Q: What surface of the target does this binder cover?

A: The target is a bacterial DUF2383 domain-containing protein, and the 69-residue minibinder covers a mostly helical face where acidic side chains lie among nonpolar patches. None of these binders was made or tested; both the structures and the binding effects are predictions.

Q: Here is the target: MKSLATIGEKDIETIQMALNDAISDMNTELKGDLSDRQRESALDFKNKYTRVFESLKKNPSIYALTEGDLDIMAGGLNDAVQLIDENLSDDLTEQEHSEIMTYKDDCMRIVEILAG

And here is the starting binder: SAELKRLMRALFHQIFRLARELAKVIKEAEANGLLGDPDVQRTIAELQAAIAGLSREYEAADAEEKREQ

Modelled complex:
């Protein structure tokens, strides 16, 4: 099991990017036709992702965060991985594909670190 | 589908929470020399089984979602 101490500044940037991507996707989801229960759930996740995103912008350190915040970060990273899979296409250049796969791999690696 | 993505989000959060609980149980048992204790081993096995069950649900939803793409 990898230590949280292995999460560096670049990893914090990856987490921030993943949360931002997940929030953007949930904004799209909320524009759709949702039941009241589905809308409430999406808003709840969006609010939690947004609070952690803003916390990391203000203080880019995971040590000031709660265990619940770590769960939210992991969820955002996993959501970003799913979005990457959705957006992989034949239209990408080799460079674009490489950059996206690096981002996906980093998200997955960080999730493992957060799990303990 | 959007419904499958929402299910996967919820399942992932449950799986992740259990994985962290499992890691904590193992660390506490190691620190106290209790990894061999039958009650500790039962708790570990129960958490592993719950994680495996939820992971199978997650993987099934993921496979179905990818077929829809």
């Amino acid at each position: 099991m990898k230590s949280l101490a292995t999460i560096g500044e670049k990893d914090i940037e990856t987490i921030q990017m993943a949360l931002n991507d997940a929030i953007s996707d949930m904004n799209t989801e909320l524009k759709g036709d949702l039941s009241d229960r589905q809308r409430e759930s999406a808003l709840d996740f969006k609010n939690k992702y947004t609070r952690v995103f803003e916390s990391l912008k203000k203080n880019p350190s995971i040590y000031a965060l709660t265990e619940g915040d770590l769960d939210i970060m992991a969820g955002g990273l996993n959501d970003a991985v799913q979005l990457i899979d959705e957006n992989l296409s034949d239209d990408l250049t080799e460079q674009e594909h490489s950059e996206i796969m690096t981002y996906k791999d980093d998200c997955m690696r960080i999730v493992e670190i957060l799990a303990g | 589908s959007a419904e499958l993505k929402r299910l996967m989000r919820a399942l992932f959060h449950q799986i992740f929470r259990l994985a962290r609980e499992l890691a904590k149980v193992i660390k506490e048992a190691e620190a106290n020399g209790l990894l061999g204790d039958p009650d500790v081993q039962r708790t570990i096995a129960e958490l592993q089984a719950a994680i495996a069950g939820l992971s199978r649900e997650y993987e099934a939803a993921d496979a179905e979602e990818k077929r829809e793409q």

How do they meet?

A: The binder's first helix supplies most of the contacts, with some help from its second. Each step makes a change to the template, meaning the best binder so far, and is judged against it.

Q: The first step is D62P, in the second helix, where Asp62 only grazes the target's Gln82. What happens?

A: Predicted affinity is about the same, and the template stays. Pro62 has no stable contact with the target. Proline often disrupts helices, but this one may be peripheral enough to be tolerated.

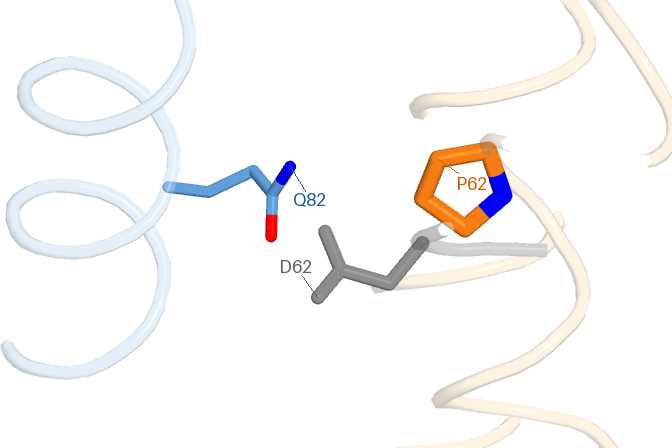
D62P beside target Gln82, with the old side chain gray, the new one orange and target residues blue. Here and below, any dashes link polar atoms that lie close in one sampled model; the text follows the consensus of the predictions, so the two can differ.

Q: What about Q69F? Gln69 ends the binder and just brushes the target's Glu86.

A: It scores level with the template and is not kept. Phe69 finds no lasting partner, so the added nonpolar surface probably goes unused.

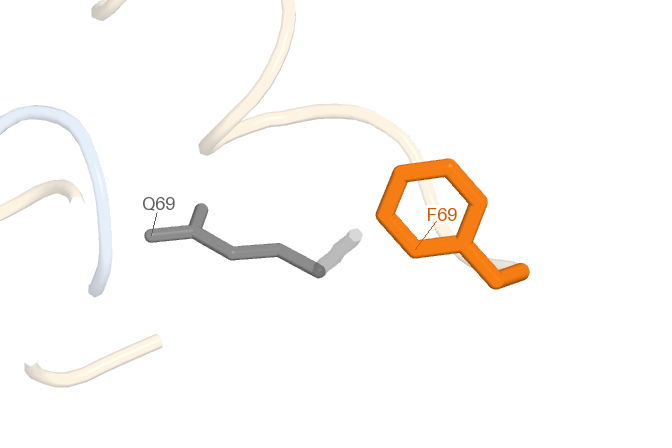
Q69F, with the old binder laid onto the new pose and no target residue near enough to draw.

Q: In the first helix, Ala19 lightly touches the target's Ala115. What does A19F do?

A: Expected affinity is essentially unchanged, so alanine remains. The ring makes only the same marginal contact, suggesting that extra bulk finds nothing to fill here.

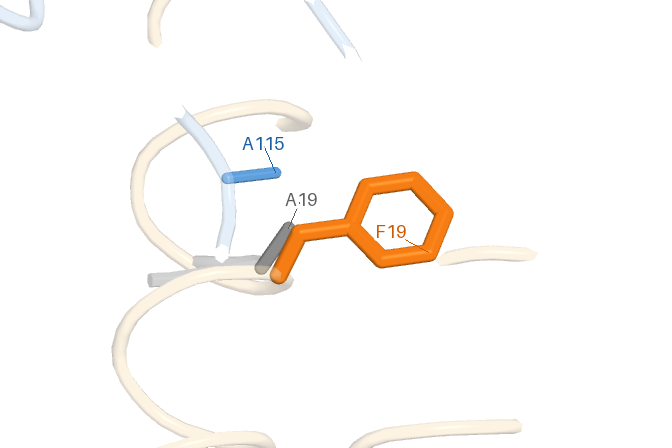
A19F beside target Ala115.

Q: Binder Arg9 lies against the target's Met26 and Phe45 and forms salt bridges with Glu29 and Asp79. How does R9Y fare?

A: It is predicted to bind far more weakly and is dropped. No reliable pose emerges, so its contacts are unknown. A neutral ring cannot replace those salt bridges, which is a likely cause.

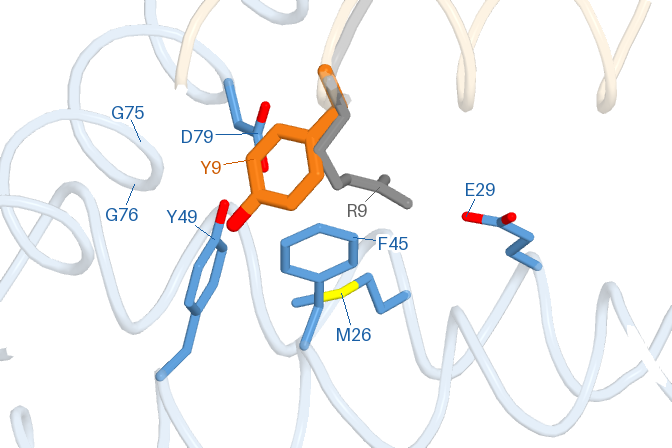
R9Y laid onto the earlier pose, near target Met26, Glu29, Phe45 and Asp79.

Q: Its neighbor Ala10 has no consistent contact with the target. What comes of A10E?

A: Predicted affinity is higher, and this becomes the template. Glu10 hydrogen-bonds to the target's Ser41 and rests against Phe45. The longer side chain apparently reaches both, offering a polar tip and a short nonpolar stem. Meanwhile, binder Arg6 leaves the target's Glu29 for Ser41, near the positively charged Arg37.

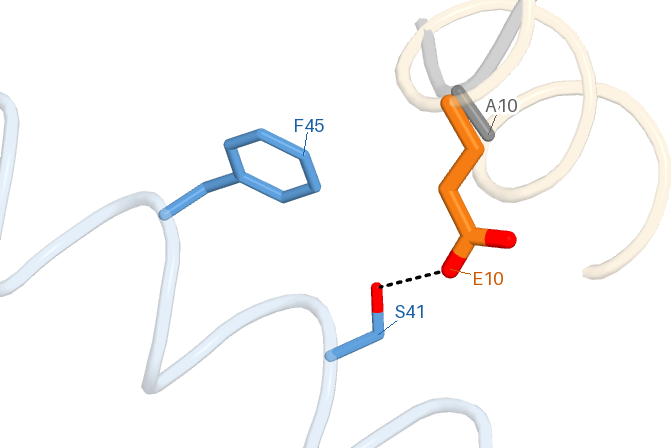
A10E with target Ser41 and Phe45.

Q: Binder Phe16 sits among the target's Asp71, Ala74, Val111, Leu114 and Ala115. What is the effect of F16H?

A: The variant scores far below the template and cannot be placed with confidence. Histidine is smaller and more polar, so it probably suits this largely nonpolar patch poorly.

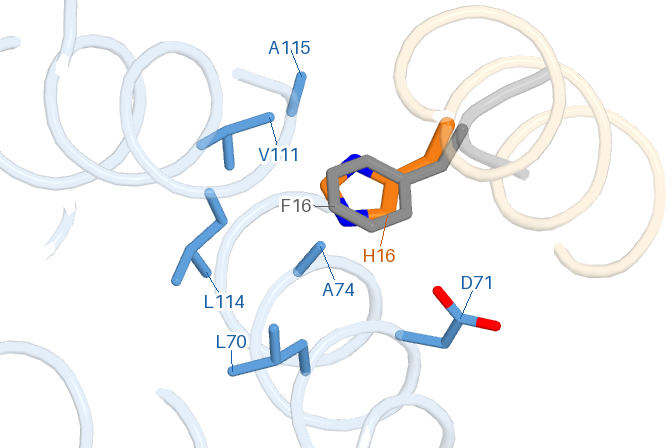
F16H laid onto the earlier pose, among target Ala74, Val111, Leu114 and Ala115.

Q: And F16Q, replacing the same ring in the same patch?

A: That is expected to reduce affinity sharply, so Phe16 stays. Again there is no dependable pose. A flexible, polar amide presumably cannot stand in for a broad hydrophobic ring.

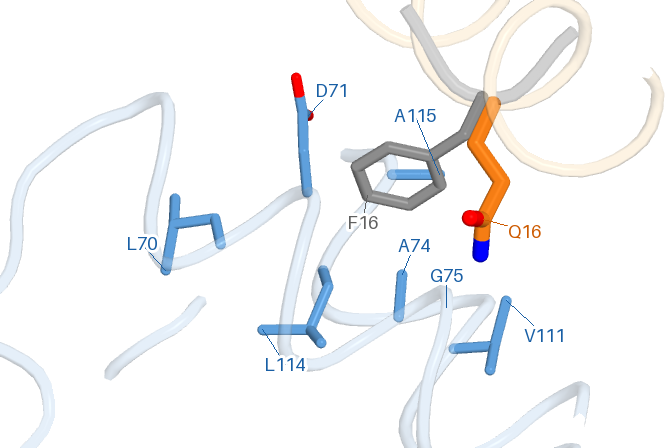
F16Q laid onto the earlier pose, among target Asp71, Ala74, Leu114 and Ala115.

Q: In the template, Glu3 makes a salt bridge with the target's Arg37 and a hydrogen bond to Gln38. What does E3Q give?

A: Predicted affinity is lower, and the change is left behind. Gln3 only skims the target's Gln38. Since the two side chains are similar in size, the missing negative charge is the likely explanation.

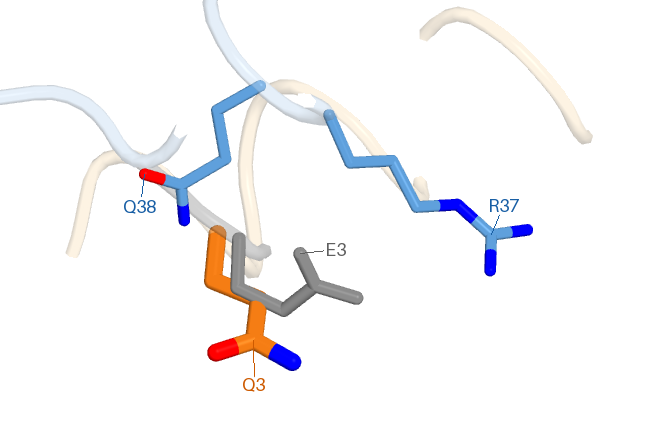
E3Q with target Arg37 and Gln38.

Q: Binder Arg9 now pairs with the target's Asp25, Glu29 and Asp79 while touching Met26 and Phe45. How about R9L?

A: It is predicted to bind much more weakly, and arginine stays. The pose is too uncertain to read, but leucine has no charge to offer that acidic cluster, which probably accounts for the loss.

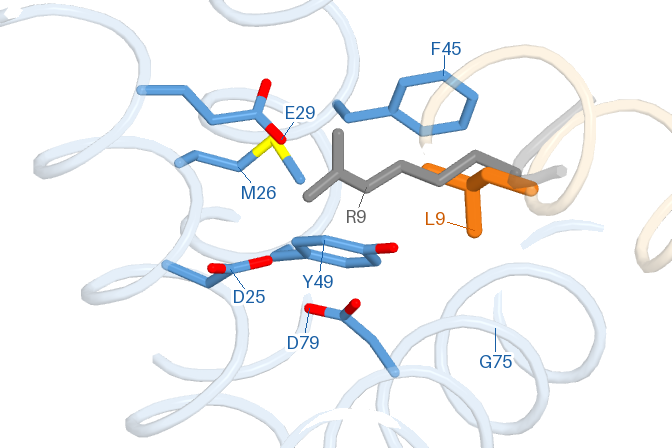
R9L with target Asp25, Met26, Glu29, Phe45 and Asp79.

Q: On the second helix, Tyr58 hydrogen-bonds to the target's Asn78 and Gln82. Where does Y58K land?

A: Below the template in predicted affinity, so it is set aside. Lys58 hardly reaches either partner. The rigid tyrosine ring may hold its hydroxyl in position in a way that flexible lysine cannot copy.

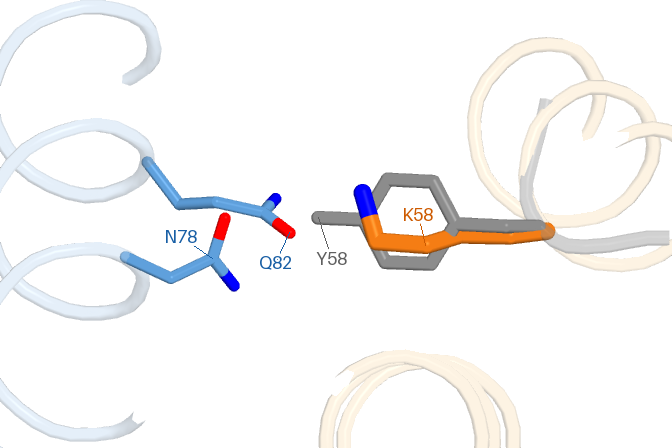
Y58K with target Asn78 and Gln82.

Q: F16Y adds a hydroxyl to the ring lying by the target's Ala74, Val111 and Leu114. What follows?

A: Predicted affinity is far lower, and the template keeps Phe16. Tyr16 retains most of the packing, though not with target Val111, and hydrogen-bonds to the backbone of Leu114 and Ala115. Those bonds may not repay the cost of fitting in a hydroxyl and stripping away its water. With histidine and glutamine, this suggests a site that disfavors polar groups.

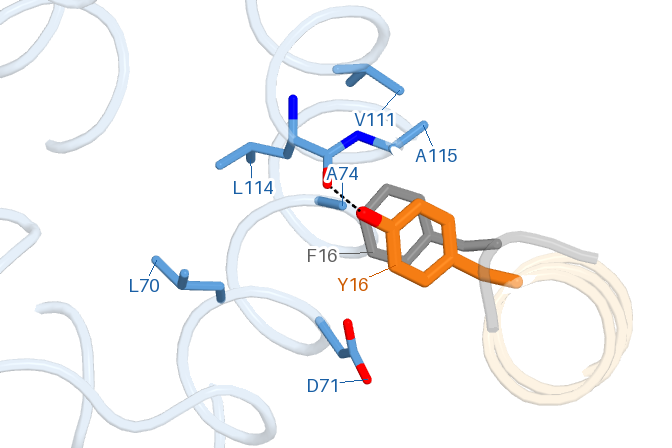
F16Y with target Ala74, Val111, Leu114 and Ala115.

Q: Binder Phe12 covers the target's Ala74, Gly75 and Asn78. What does F12L do?

A: It is expected to reduce affinity greatly and is not adopted. There is no trustworthy pose to inspect. Alanine and glycine leave a shallow surface on the target helix, which a flat ring plausibly covers better than branched leucine.

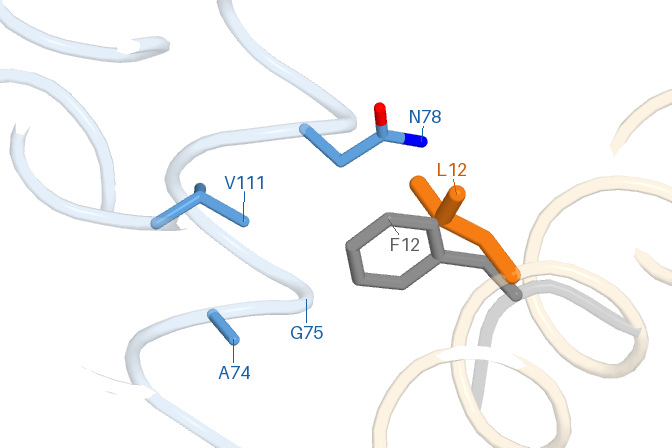
F12L laid onto the earlier pose, near target Ala74, Gly75 and Asn78.

Q: K27E reverses a charge on the first helix, where Lys27 has faint contact with the target's Met1. Does it matter?

A: The predictions are about even, so the template stands. Glu27 settles against the target's Met1, while binder Phe16 loses touch with target Val111. This edge seems indifferent to the sign of the charge.

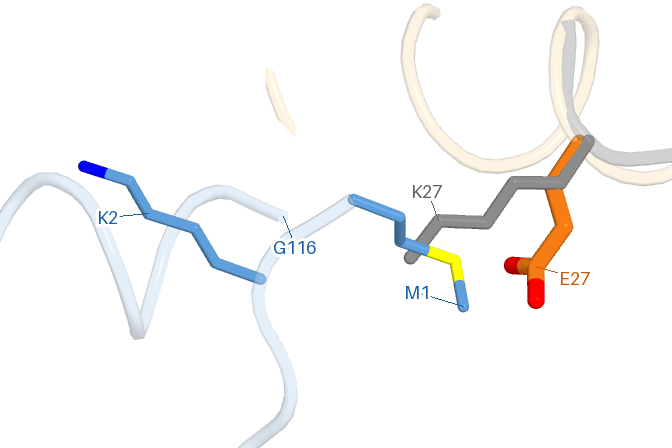
K27E with target Met1, Lys2 and Gly116.

Q: Nearby, binder Ala23 rests on the target's Gly116. What about A23S?

A: Modelled affinity holds roughly steady, and alanine is retained. Ser23 only brushes the target's Ala115 and Gly116, apparently finding no use for its hydroxyl.

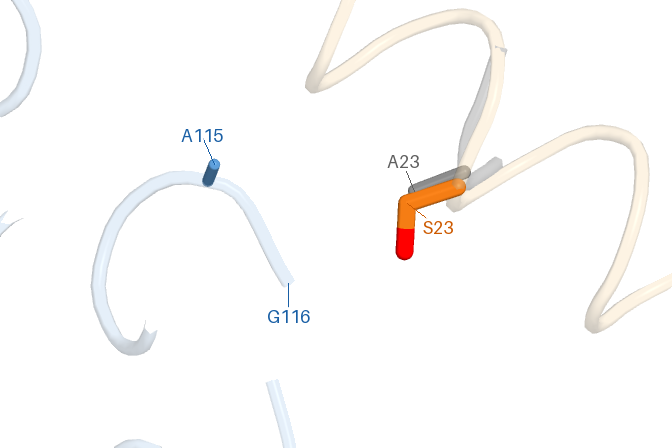
A23S with target Ala115 and Gly116.

Q: Glu65, on the binder's second helix, lies close to the target's Glu86. How does E65F compare?

A: It is predicted to bind more tightly and becomes the template, with Glu10 carried along. Phe65 leans against the target's Glu86. Removing repulsion between two acids may help, as may the new packing; this step does not separate them.

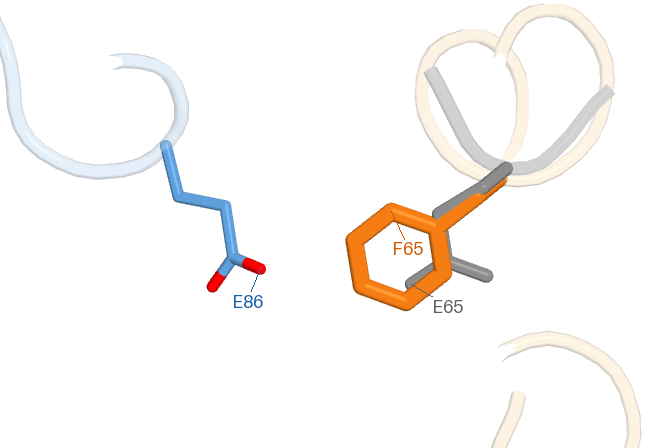
E65F beside target Glu86.

Q: Binder His13 currently touches the target's Phe45, Asp71 and Ile72, with a hydrogen bond to Asp71. What happens with H13F?

A: It scores on a par with the template, which keeps histidine. Phe13 holds the same neighbors and adds target Gly75, but gives up the hydrogen bond. Binder Arg20 also switches its salt bridge from target Glu67 to Asp71. The gains and losses may cancel.

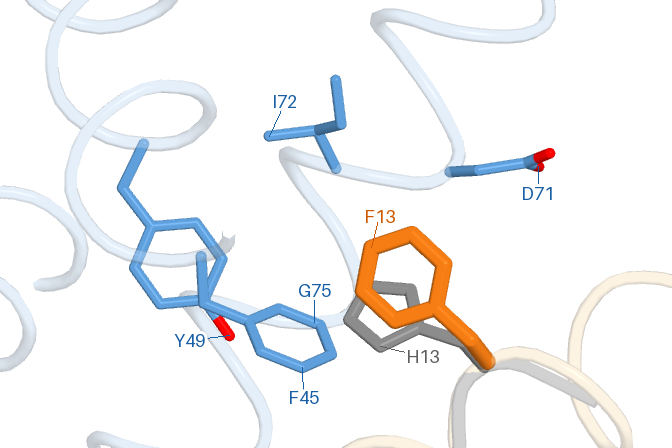
H13F with target Phe45, Tyr49, Asp71, Ile72 and Gly75.

Q: Binder Arg6 lies against the target's Ser41 and the like-charged Arg37. What is the result of R6I?

A: The change is expected to enhance affinity, and it joins the template. Ile6 nestles against the target's Leu34, Gln38 and Ala42, and binder Glu10 gains a salt bridge with target Arg37. Isoleucine probably both suits this partly nonpolar spot and frees Arg37 from a repelling neighbor.

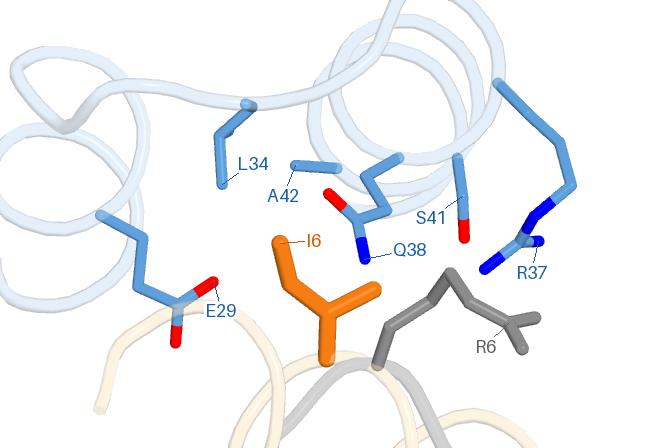
R6I with target Leu34, Arg37, Gln38, Ser41 and Ala42.

Q: In this template, Arg9 bridges the target's Glu29 and Asp79 and lies along Met26 and Phe45. How does R9K do?

A: Predicted affinity is lower, so arginine remains. Lys9 keeps the salt bridges and the packing, and the contacts therefore do not explain the drop. Arginine's broad, flat charged group may simply span the acids with better geometry.

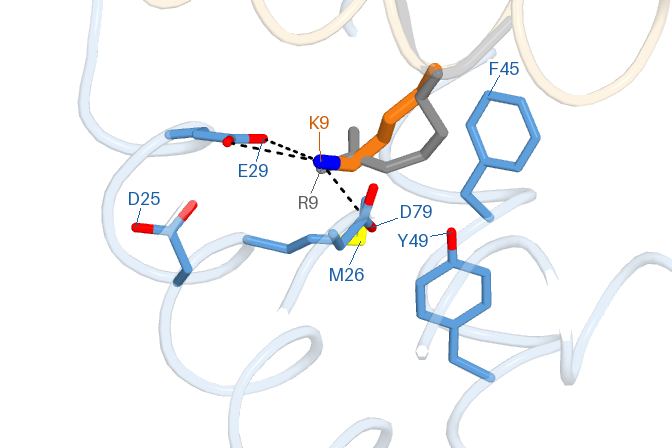
R9K with target Met26, Glu29, Phe45 and Asp79.

Q: And R9L on this template, starting from those same arginine contacts?

A: It scores far below the template and is discarded. Here Leu9 does pack against the target's Met26 and Phe45, but makes no salt bridges. Binder Lys5 picks up target Asp79, and binder His13 loses target Tyr49. Packing alone appears insufficient at position 9, consistent with lysine costing less than either neutral replacement.

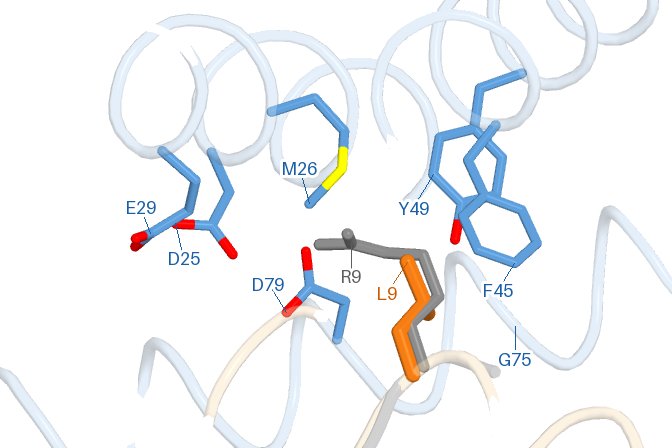
R9L with target Met26, Glu29, Phe45, Tyr49 and Asp79.

Q: Which design comes out best overall?

A: The one carrying A10E, E65F and R6I, whose predicted affinity is far higher than the starting binder's. Its sequence is: SAELKILMRELFHQIFRLARELAKVIKEAEANGLLGDPDVQRTIAELQAAIAGLSREYEAADAEFKREQ

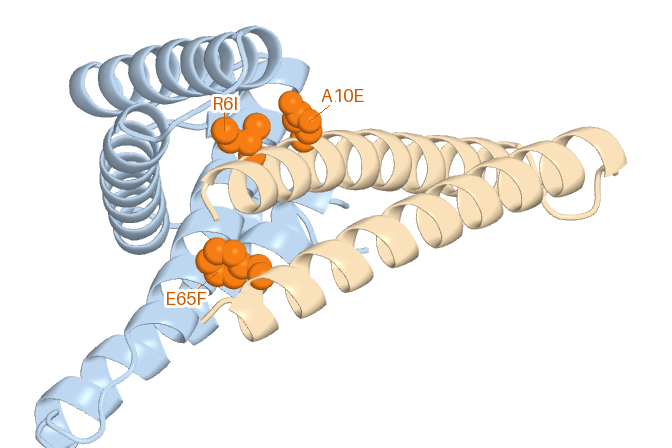
The final complex, with the target pale blue, the binder pale orange and side chains that differ from the start as orange spheres.

Q: So what does this target want from a binder?

A: The predictions favor a first helix anchored by Arg9, Phe12 and Phe16. Arginine joins the target's Glu29 and Asp79 while covering Met26 and Phe45. The two phenylalanines lay nonpolar rings on the target surfaces around Gly75 and Leu114.

Around that core, they favor acids at binder positions 3 and 10, near the target's Arg37, and a nonpolar isoleucine at 6. On the second helix, they prefer Tyr58 for its hydrogen bonds and Phe65 over an acid facing target Glu86. Binder position 13 accepts histidine or phenylalanine, and the changes tried at 19, 23, 27, 62 and 69 make little difference.

They argue against a neutral residue at binder position 9, and less strongly against lysine there. They also disfavor leucine at 12, polar groups at 16, and like charges placed next to the target's Arg37 or Glu86.